Side-chain edits to a minibinder against a bacterial flavodoxin-like protein

A tryptophan on a strand was the most distinctive residue of this site on a bacterial flavodoxin-like domain-containing protein. Near it lay threonine-bearing loops and a helical stretch presenting a proline, a histidine and a valine. The starting design, a 66-residue minibinder, met this surface with two helices. All structures and binding outcomes described here were computed rather than measured.

Target sequence: MNNIANPAGAVLQFAQRRLLHIVFASTSGHTEYVVGALIDSLKNSVLGWEIEATTAEKAQPQDLLSVDVLLLASATWNTGGIEGQLNPHMSVLLQDKAQTLDLAGKPCACIGLGDHRYFYTARAADHLDHYVEAHYGRLIVPTLKIIDEPYGQEETIGTWGKQLVDVLNPADRC

Starting binder sequence: QSFELNYPNGVPKTLEELMKFVMKNGSPEQAVRADELWKELLPGRETATEEEVDAILKEVFPDQFQ

The predicted pose of the binder on its target:
């Protein structure tokens, strides 16, 4: 159903599939792998949803708003001086370009990657949660933390993906 | 005048090491600039030489290389 007709002033309205937009930052490929594995797990399970993924360096603030559910993903960057930061592309997007953005109750989910060798393990997850909350978004599932090598953690990613599907497609839609 | 850039953990030779070095000594915006320069000048490379790193850092921190 892509149209709503109004005889007095006809406007072509399209019934859009709902959009899950994944905005992620990946420099070494680890976060991209997690996002890919999640998408593979969600495929055919998220009826009525379109899934898009955009890198943080290509995203603009409107890409965080023009979506039905926003998913943010970043690895934790440990620089030796200020440890446990977001990937720089995600920092620029959230802390500069979208610094004043109002998510207006938008349903959000977050994924943070970390390394067990660092005191601030997966602190990117905390930064992403903070951005969502400080900008009036709503975290709809517990934030996923992927520690160390994401290869071999596909079951963990898939289990979390099922939690997300349950929120996106509640029982009355299955 | 510029302040000296030093490499307490050796010259950053991978893109990730370079961006971390830039974040420590500068900003996320400058680290993004370093990433752009690497992809332009060193496409597909896993590592850079010291001369290549210095060239990128000269562009990212121009006031440090007068």
């Amino acid at each position: 159903m892509n149209n709503i007709a109004n005889p007095a002033g006809a406007v072509l309205q399209f019934a859009q599939r709902r959009l899950l937009h994944i905005v992620f930052a990946s420099t070494s490929g680890h976060t991209e792998y997690v996002v890919g594995a999640l998408i593979d797990s969600l495929k055919n399970s998220v009826l009525g949803w379109e899934i898009e993924a955009t890198t943080a360096e290509k995203a603009q603030p409107q890409d965080l708003l023009s979506v039905d559910v926003l998913l943010l993903a970043s690895a934790t960057w440990n620089t030796g001086g200020i440890e446990g930061q977001l990937n720089p592309h995600m920092s620029v997007l959230l802390q500069d370009k979208a610094q004043t953005l109002d998510l207006a109750g938008k349903p959000c989910a977050c994924i943070g990657l970390g390394d067990h060798r660092y005191f601030y393990t997966a602190r990117a997850a905390d930064h992403l949660d903070h951005y969502v909350e400080a900008h009036y978004g709503r975290l709809i599932v517990p934030t996923l933390k992927i520690i160390d090598e994401p290869y071999g953690q596909e079951e963990t990613i898939g289990t979390w993906g099922k939690q997300l599907v349950d929120v996106l497609n509640p029982a009355d839609r299955c | 005048q510029s302040f000296e850039l030093n490499y307490p953990n050796g010259v950053p030779k991978t893109l990730e090491e370079l961006m971390k070095f830039v974040m420590k000594n500068g900003s996320p915006e400058q680290a993004v600039r370093a990433d752009e320069l690497w992809k332009e000048l060193l496409p597909g490379r896993e590592t850079a030489t010291e001369e290549e790193v210095d060239a990128i850092l000269k562009e990212v921190f121009p006031d440090q290389f007068q």

On the binder's first helix, Leu15 touched the target's Thr27, while Glu16, Met19, Lys20 and Met23 gathered around the target's Trp77. On the second helix, Pro28, Glu29, Ala31 and Val32 covered the target's Pro88, His89, Ser91 and Val92, and Asp35 formed a hydrogen bond to His89. Each mutant was made from the baseline, meaning the best design up to that point, and compared with it.

The M19Y edit, in the first helix, was predicted to diminish binding sharply. The binder's Met19 had rested against the target's Trp77 and Pro88, and the tyrosine mutant could not be placed reliably on the target. A rigid ring may have been unable to follow the path of the flexible methionine.

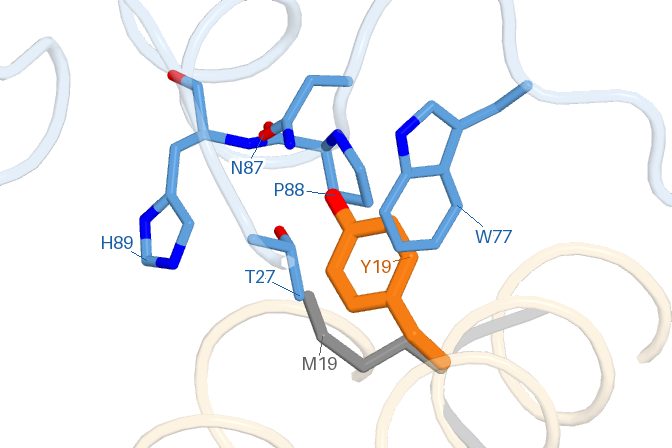
M19Y laid onto the earlier design's pose, with the old side chain in gray, the new one in orange, and the target's Thr27, Trp77, Asn87, Pro88 and His89 in blue. Here and below, any dashes link polar atoms that lie close in one sampled model; some don't hold up in repeat predictions, and the text doesn't count them.

In the second helix, V32A was predicted to diminish binding. The binder's Val32 had nestled against the target's Pro88, His89 and Val92, and no dependable bound arrangement emerged with alanine. Removing two methyl groups probably left this largely nonpolar patch poorly covered.

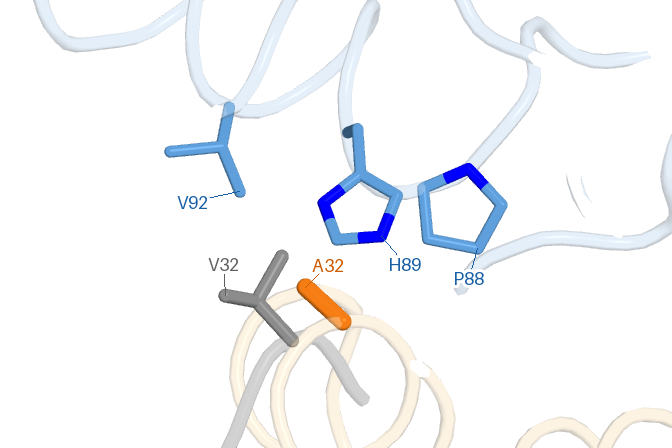
V32A beside the target's Pro88, His89 and Val92.

V22A, in the first helix, was predicted to boost binding, and this mutant became the baseline. Neither valine nor alanine at this binder position made lasting contact with the target, so the contacts did not explain the gain. Alanine generally suits a helix better than valine does, which may have helped indirectly.

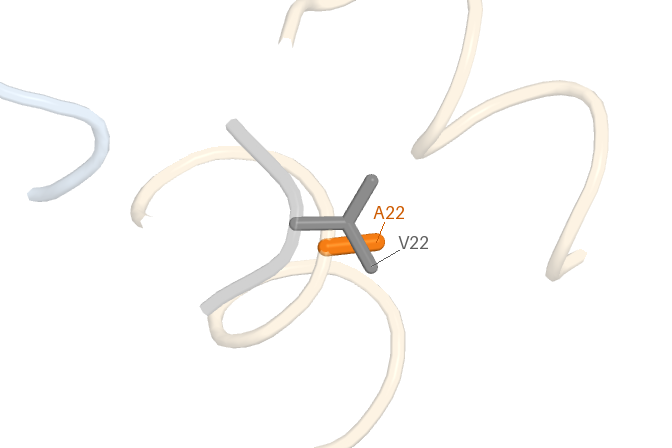
V22A on the binder, with no target residue near enough to be drawn.

With Ala22 carried forward, M19V was predicted to diminish binding greatly. Where the binder's methionine had reached the target's Trp77 and Pro88, the valine mutant gave no trustworthy complex. Valine is also nonpolar, but it is short and branches next to the backbone, so it plausibly lacked the reach and shape for this spot.

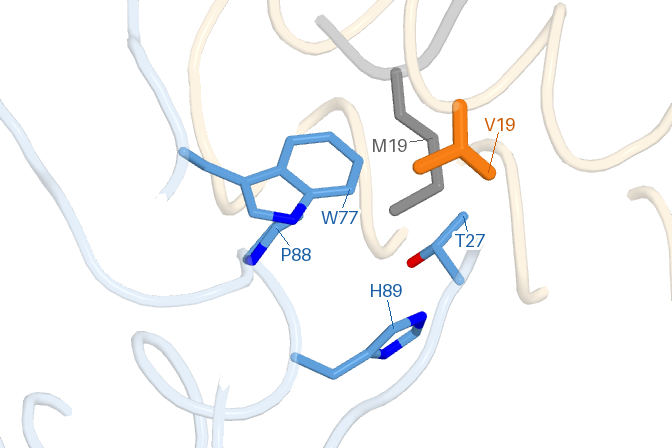
M19V with the target's Thr27, Trp77, Pro88 and His89.

The second-helix edit D35T was predicted to diminish binding by a wide margin. In the baseline, the binder's Asp35 lay against the target's His89 and hydrogen-bonded to it, despite the nearby negative charge of the target's Glu57. The mutant's placement was uncertain. Threonine would have removed that repulsion, so the result suggested that pairing a carboxylate with the histidine mattered more.

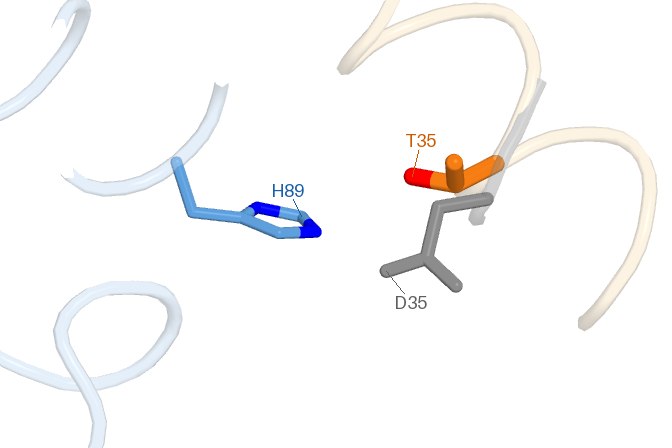
D35T next to the target's His89.

A31I was predicted to diminish binding severely. The binder's Ala31, on the second helix, had set its methyl group against the target's Pro88, and the isoleucine mutant found no convincing position on the site. The helix likely passed too close to the proline ring to admit a bulky, branched side chain.

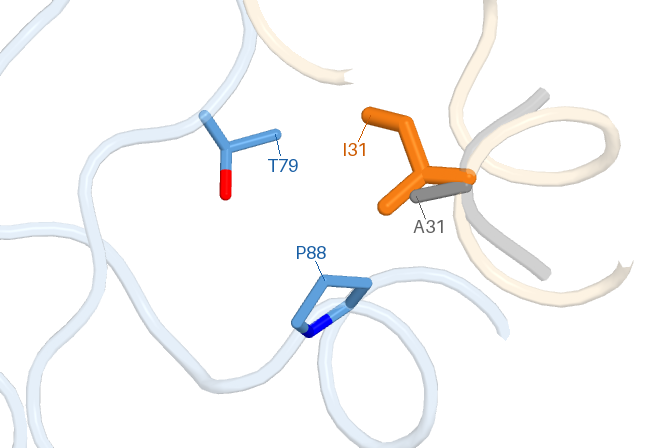
A31I near the target's Thr79 and Pro88.

Introducing tryptophan through M19W was predicted to diminish binding steeply. The methionine's contacts with the target's Trp77 and Pro88 gave way to a complex too uncertain to interpret. Two tryptophans can stack favorably, but here the broad indole seemed a poor match for a space that had held a slender chain.

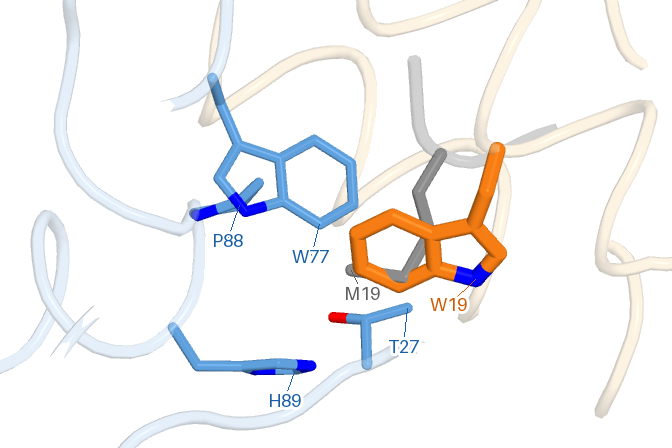
M19W among the target's Thr27, Trp77, Pro88 and His89.

M23E, in the first helix, was predicted to diminish binding strongly. In this baseline the binder's Met23 leaned on the target's Gln85 and Pro88, whereas the glutamate mutant had no well-defined binding mode. Glutamate is nearly as long as methionine, but it probably covered the proline poorly and brought a charge that was costly to shield from water.

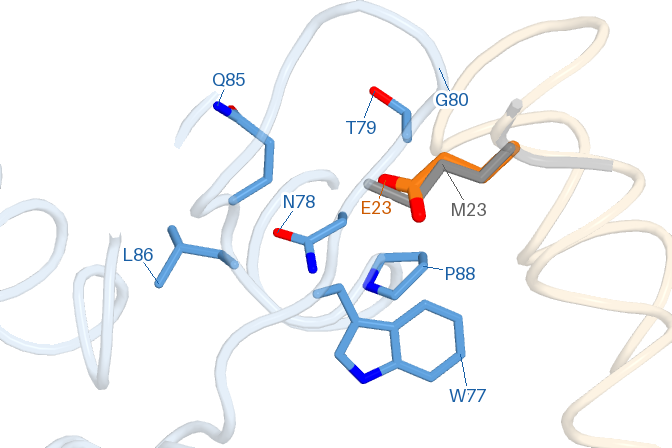
M23E with target residues including Trp77, Thr79, Gln85 and Pro88.

The M19F edit was predicted to diminish binding heavily. No reliable structure showed what replaced the methionine's contacts with the target's Trp77 and Pro88. Phenylalanine lacks the polar groups of tyrosine and tryptophan, so their shared outcome pointed to the bulk and stiffness of a ring as the likely difficulty.

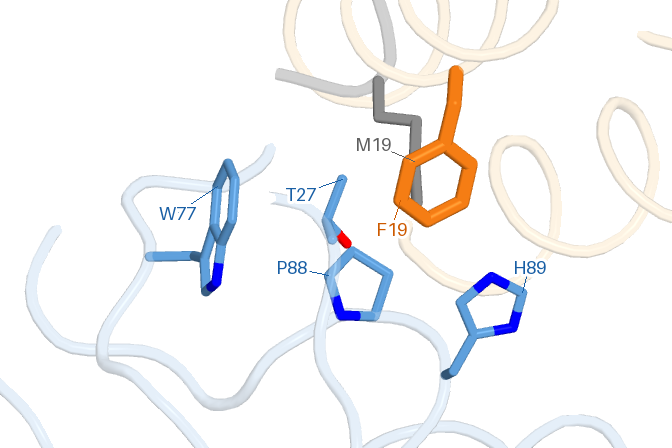
M19F alongside the target's Thr27, Trp77, Pro88 and His89.

K20H was predicted to leave binding essentially unchanged, and the baseline kept its lysine. The binder's Lys20, on the first helix, had touched the target's Trp77 and Thr79, while histidine touched only Trp77. This position's contact with the threonine therefore appeared to be dispensable.

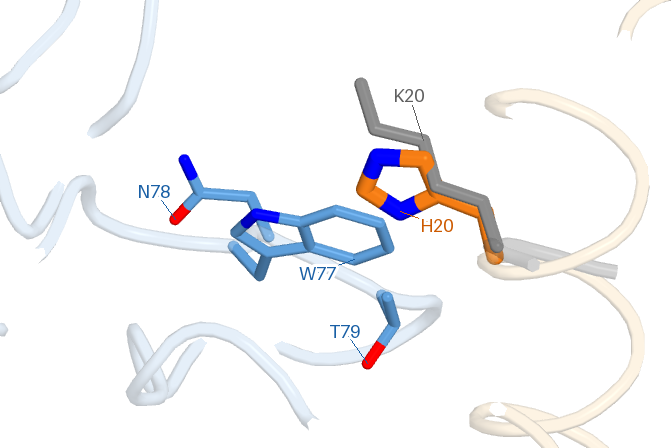
K20H beside the target's Trp77, Asn78 and Thr79.

Near the start of the second helix, E29W was predicted to boost binding greatly, and it joined V22A in a new baseline. The binder's Glu29 had touched the target's Val92 while holding a negative charge close to the target's Asp96. Tryptophan kept the valine contact, lay against Asp96 and formed a hydrogen bond to it. The gain plausibly combined relief of repulsion, a wider nonpolar face for the valine and an indole NH suited to the aspartate. Elsewhere, the binder's Met23 and Lys24 picked up contact with the target's Thr79, and its Met19 lost touch with the target's Pro88.

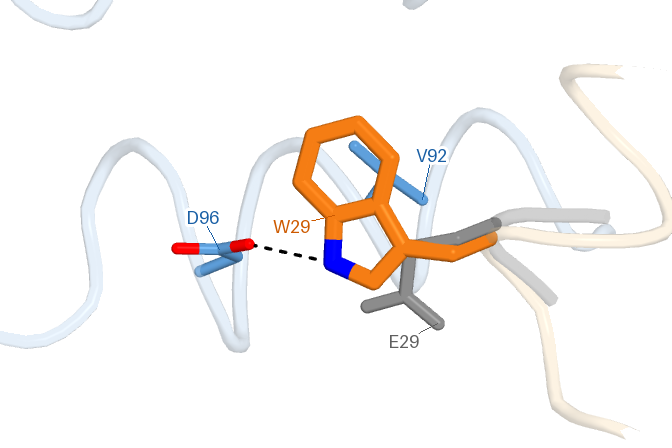
E29W with the target's Val92 and Asp96.

Made from that baseline, W29Q was predicted to diminish binding. Glutamine still touched the target's Val92 but neither rested on Asp96 nor hydrogen-bonded to it. The binder's Met19 regained the target's Pro88, while its Lys24 lost the target's Gly80. Because glutamine is also uncharged, the comparison suggested that Trp29 contributed more than the removal of a negative charge.

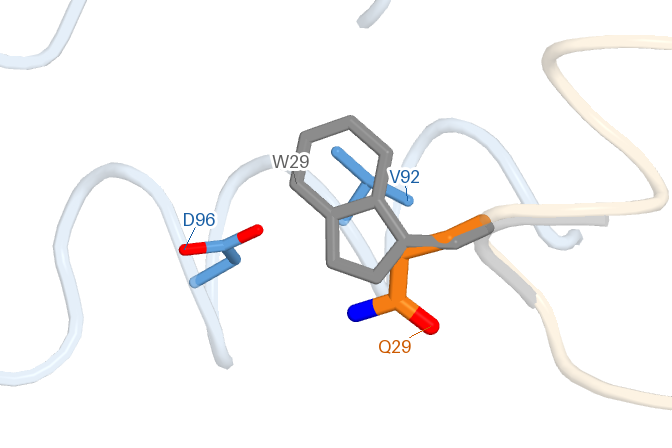
W29Q next to the target's Val92 and Asp96.

P28R was predicted to diminish binding sharply. The binder's Pro28 had sat against the target's Pro88 and Ser91. Arginine kept those partners and also touched the target's Val92, hydrogen-bonded to its Gln95 and formed a salt bridge with its Asp96, although the binder's Lys24 came away from the target's Thr79 and Gly80. The added contacts did not account for the outcome. Proline may have helped define the start of the second helix, and exposed polar pairings may have been poor compensation for a looser fit at the target's loop.

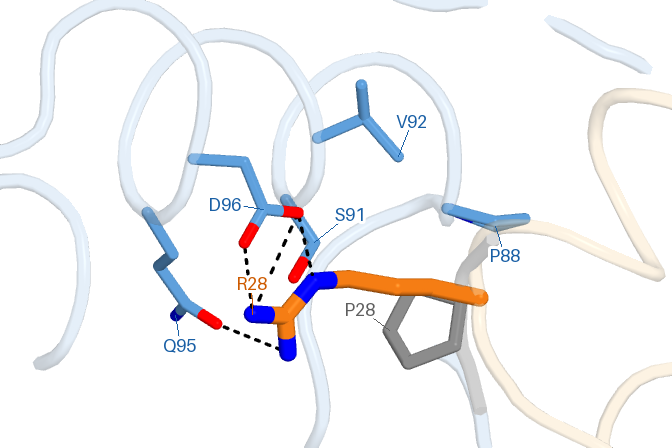
P28R among the target's Pro88, Ser91, Val92, Gln95 and Asp96.

Back in the first helix, M19L was predicted to diminish binding. Leucine touched the target's Trp77 just as methionine had, while the binder's Met23 gained contact with that tryptophan and its Lys24 lost the target's Gly80. Taken with the valine and aromatic mutants, this suggested that the position preferred a long, unbranched, flexible chain.

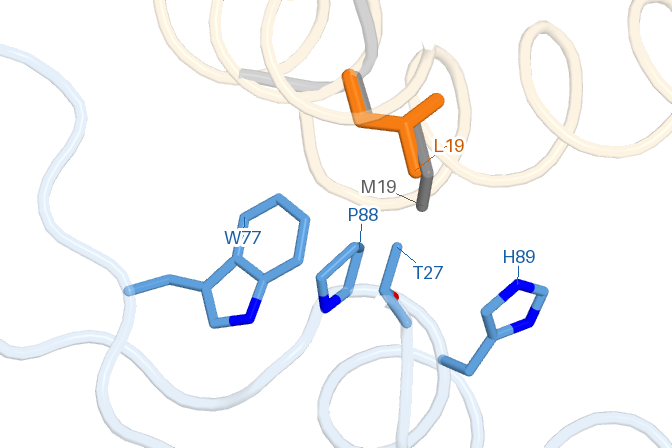
M19L near the target's Thr27, Trp77, Pro88 and His89.

The V32L edit was predicted to diminish binding greatly. Leucine met the same target residues as valine, namely Pro88, His89 and Val92, and the binder's Lys20 lost its contact with the target's Thr79. Those contacts alone did not explain so large a drop. Since alanine had also fared worse than valine, a close match of size and shape seemed to matter here.

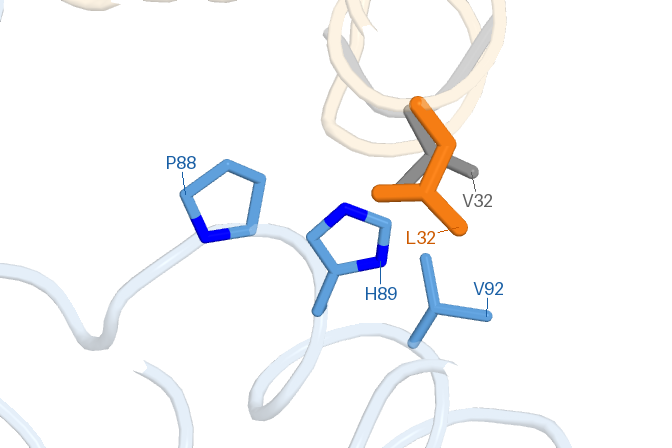
V32L with the target's Pro88, His89 and Val92.

Shortening a first-helix side chain through M23V was predicted to diminish binding severely. The binder's Met23 had spanned the target's Thr79, Gln85 and Pro88, but valine reached only the proline, and the neighboring Lys24 also lost Thr79. New contacts from the binder's Glu16 to the target's Thr27, and from its Met19 to the target's Pro88, did not make up the difference. Together with the glutamate mutant, this implied a need for both length and nonpolar character.

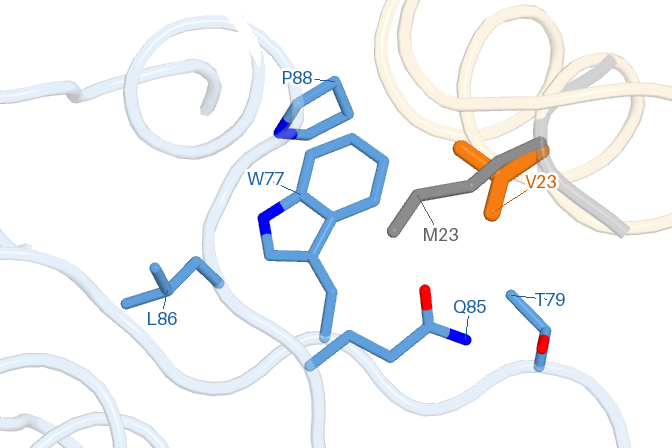
M23V beside the target's Trp77, Thr79, Gln85, Leu86 and Pro88.

The best design overall was V22A+E29W, whose edits together were predicted to boost binding greatly over the starting design. Its interface was modelled with confidence. Around the central contacts, the binder's Lys24 lay along the target's loop of Thr79, Gly80 and Gly81, and its Lys39 formed a salt bridge with the target's Glu57, though neither lysine was tested by an edit.

Final binder sequence: QSFELNYPNGVPKTLEELMKFAMKNGSPWQAVRADELWKELLPGRETATEEEVDAILKEVFPDQFQ

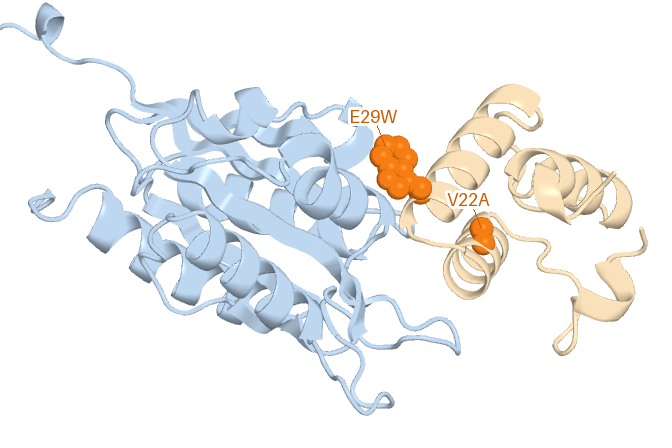
The whole final complex, with the target in pale blue, the binder in pale orange and the side chains changed by V22A+E29W as orange spheres.

The predictions favored a binder with long, flexible, nonpolar side chains on the first helix, Met19 against the target's Trp77 and Met23 across its Thr79, Gln85 and Pro88. On the second helix they favored compact residues, Pro28, Ala31 and Val32, around the target's Pro88. They also favored Asp35 as a hydrogen-bond partner for the target's His89, and Trp29 as a broad ring with a hydrogen-bond donor for the target's Val92 and Asp96. Binder position 20 accepted histidine as well as lysine, and position 22, away from the contacts, did better with alanine than valine. The binder choices to avoid, according to the predictions, were rings or branched chains at 19, a short or acidic residue at 23, arginine at 28, a negative charge at 29, a bulky residue at 31, a smaller or larger replacement for valine at 32, and threonine in place of the carboxylate at 35.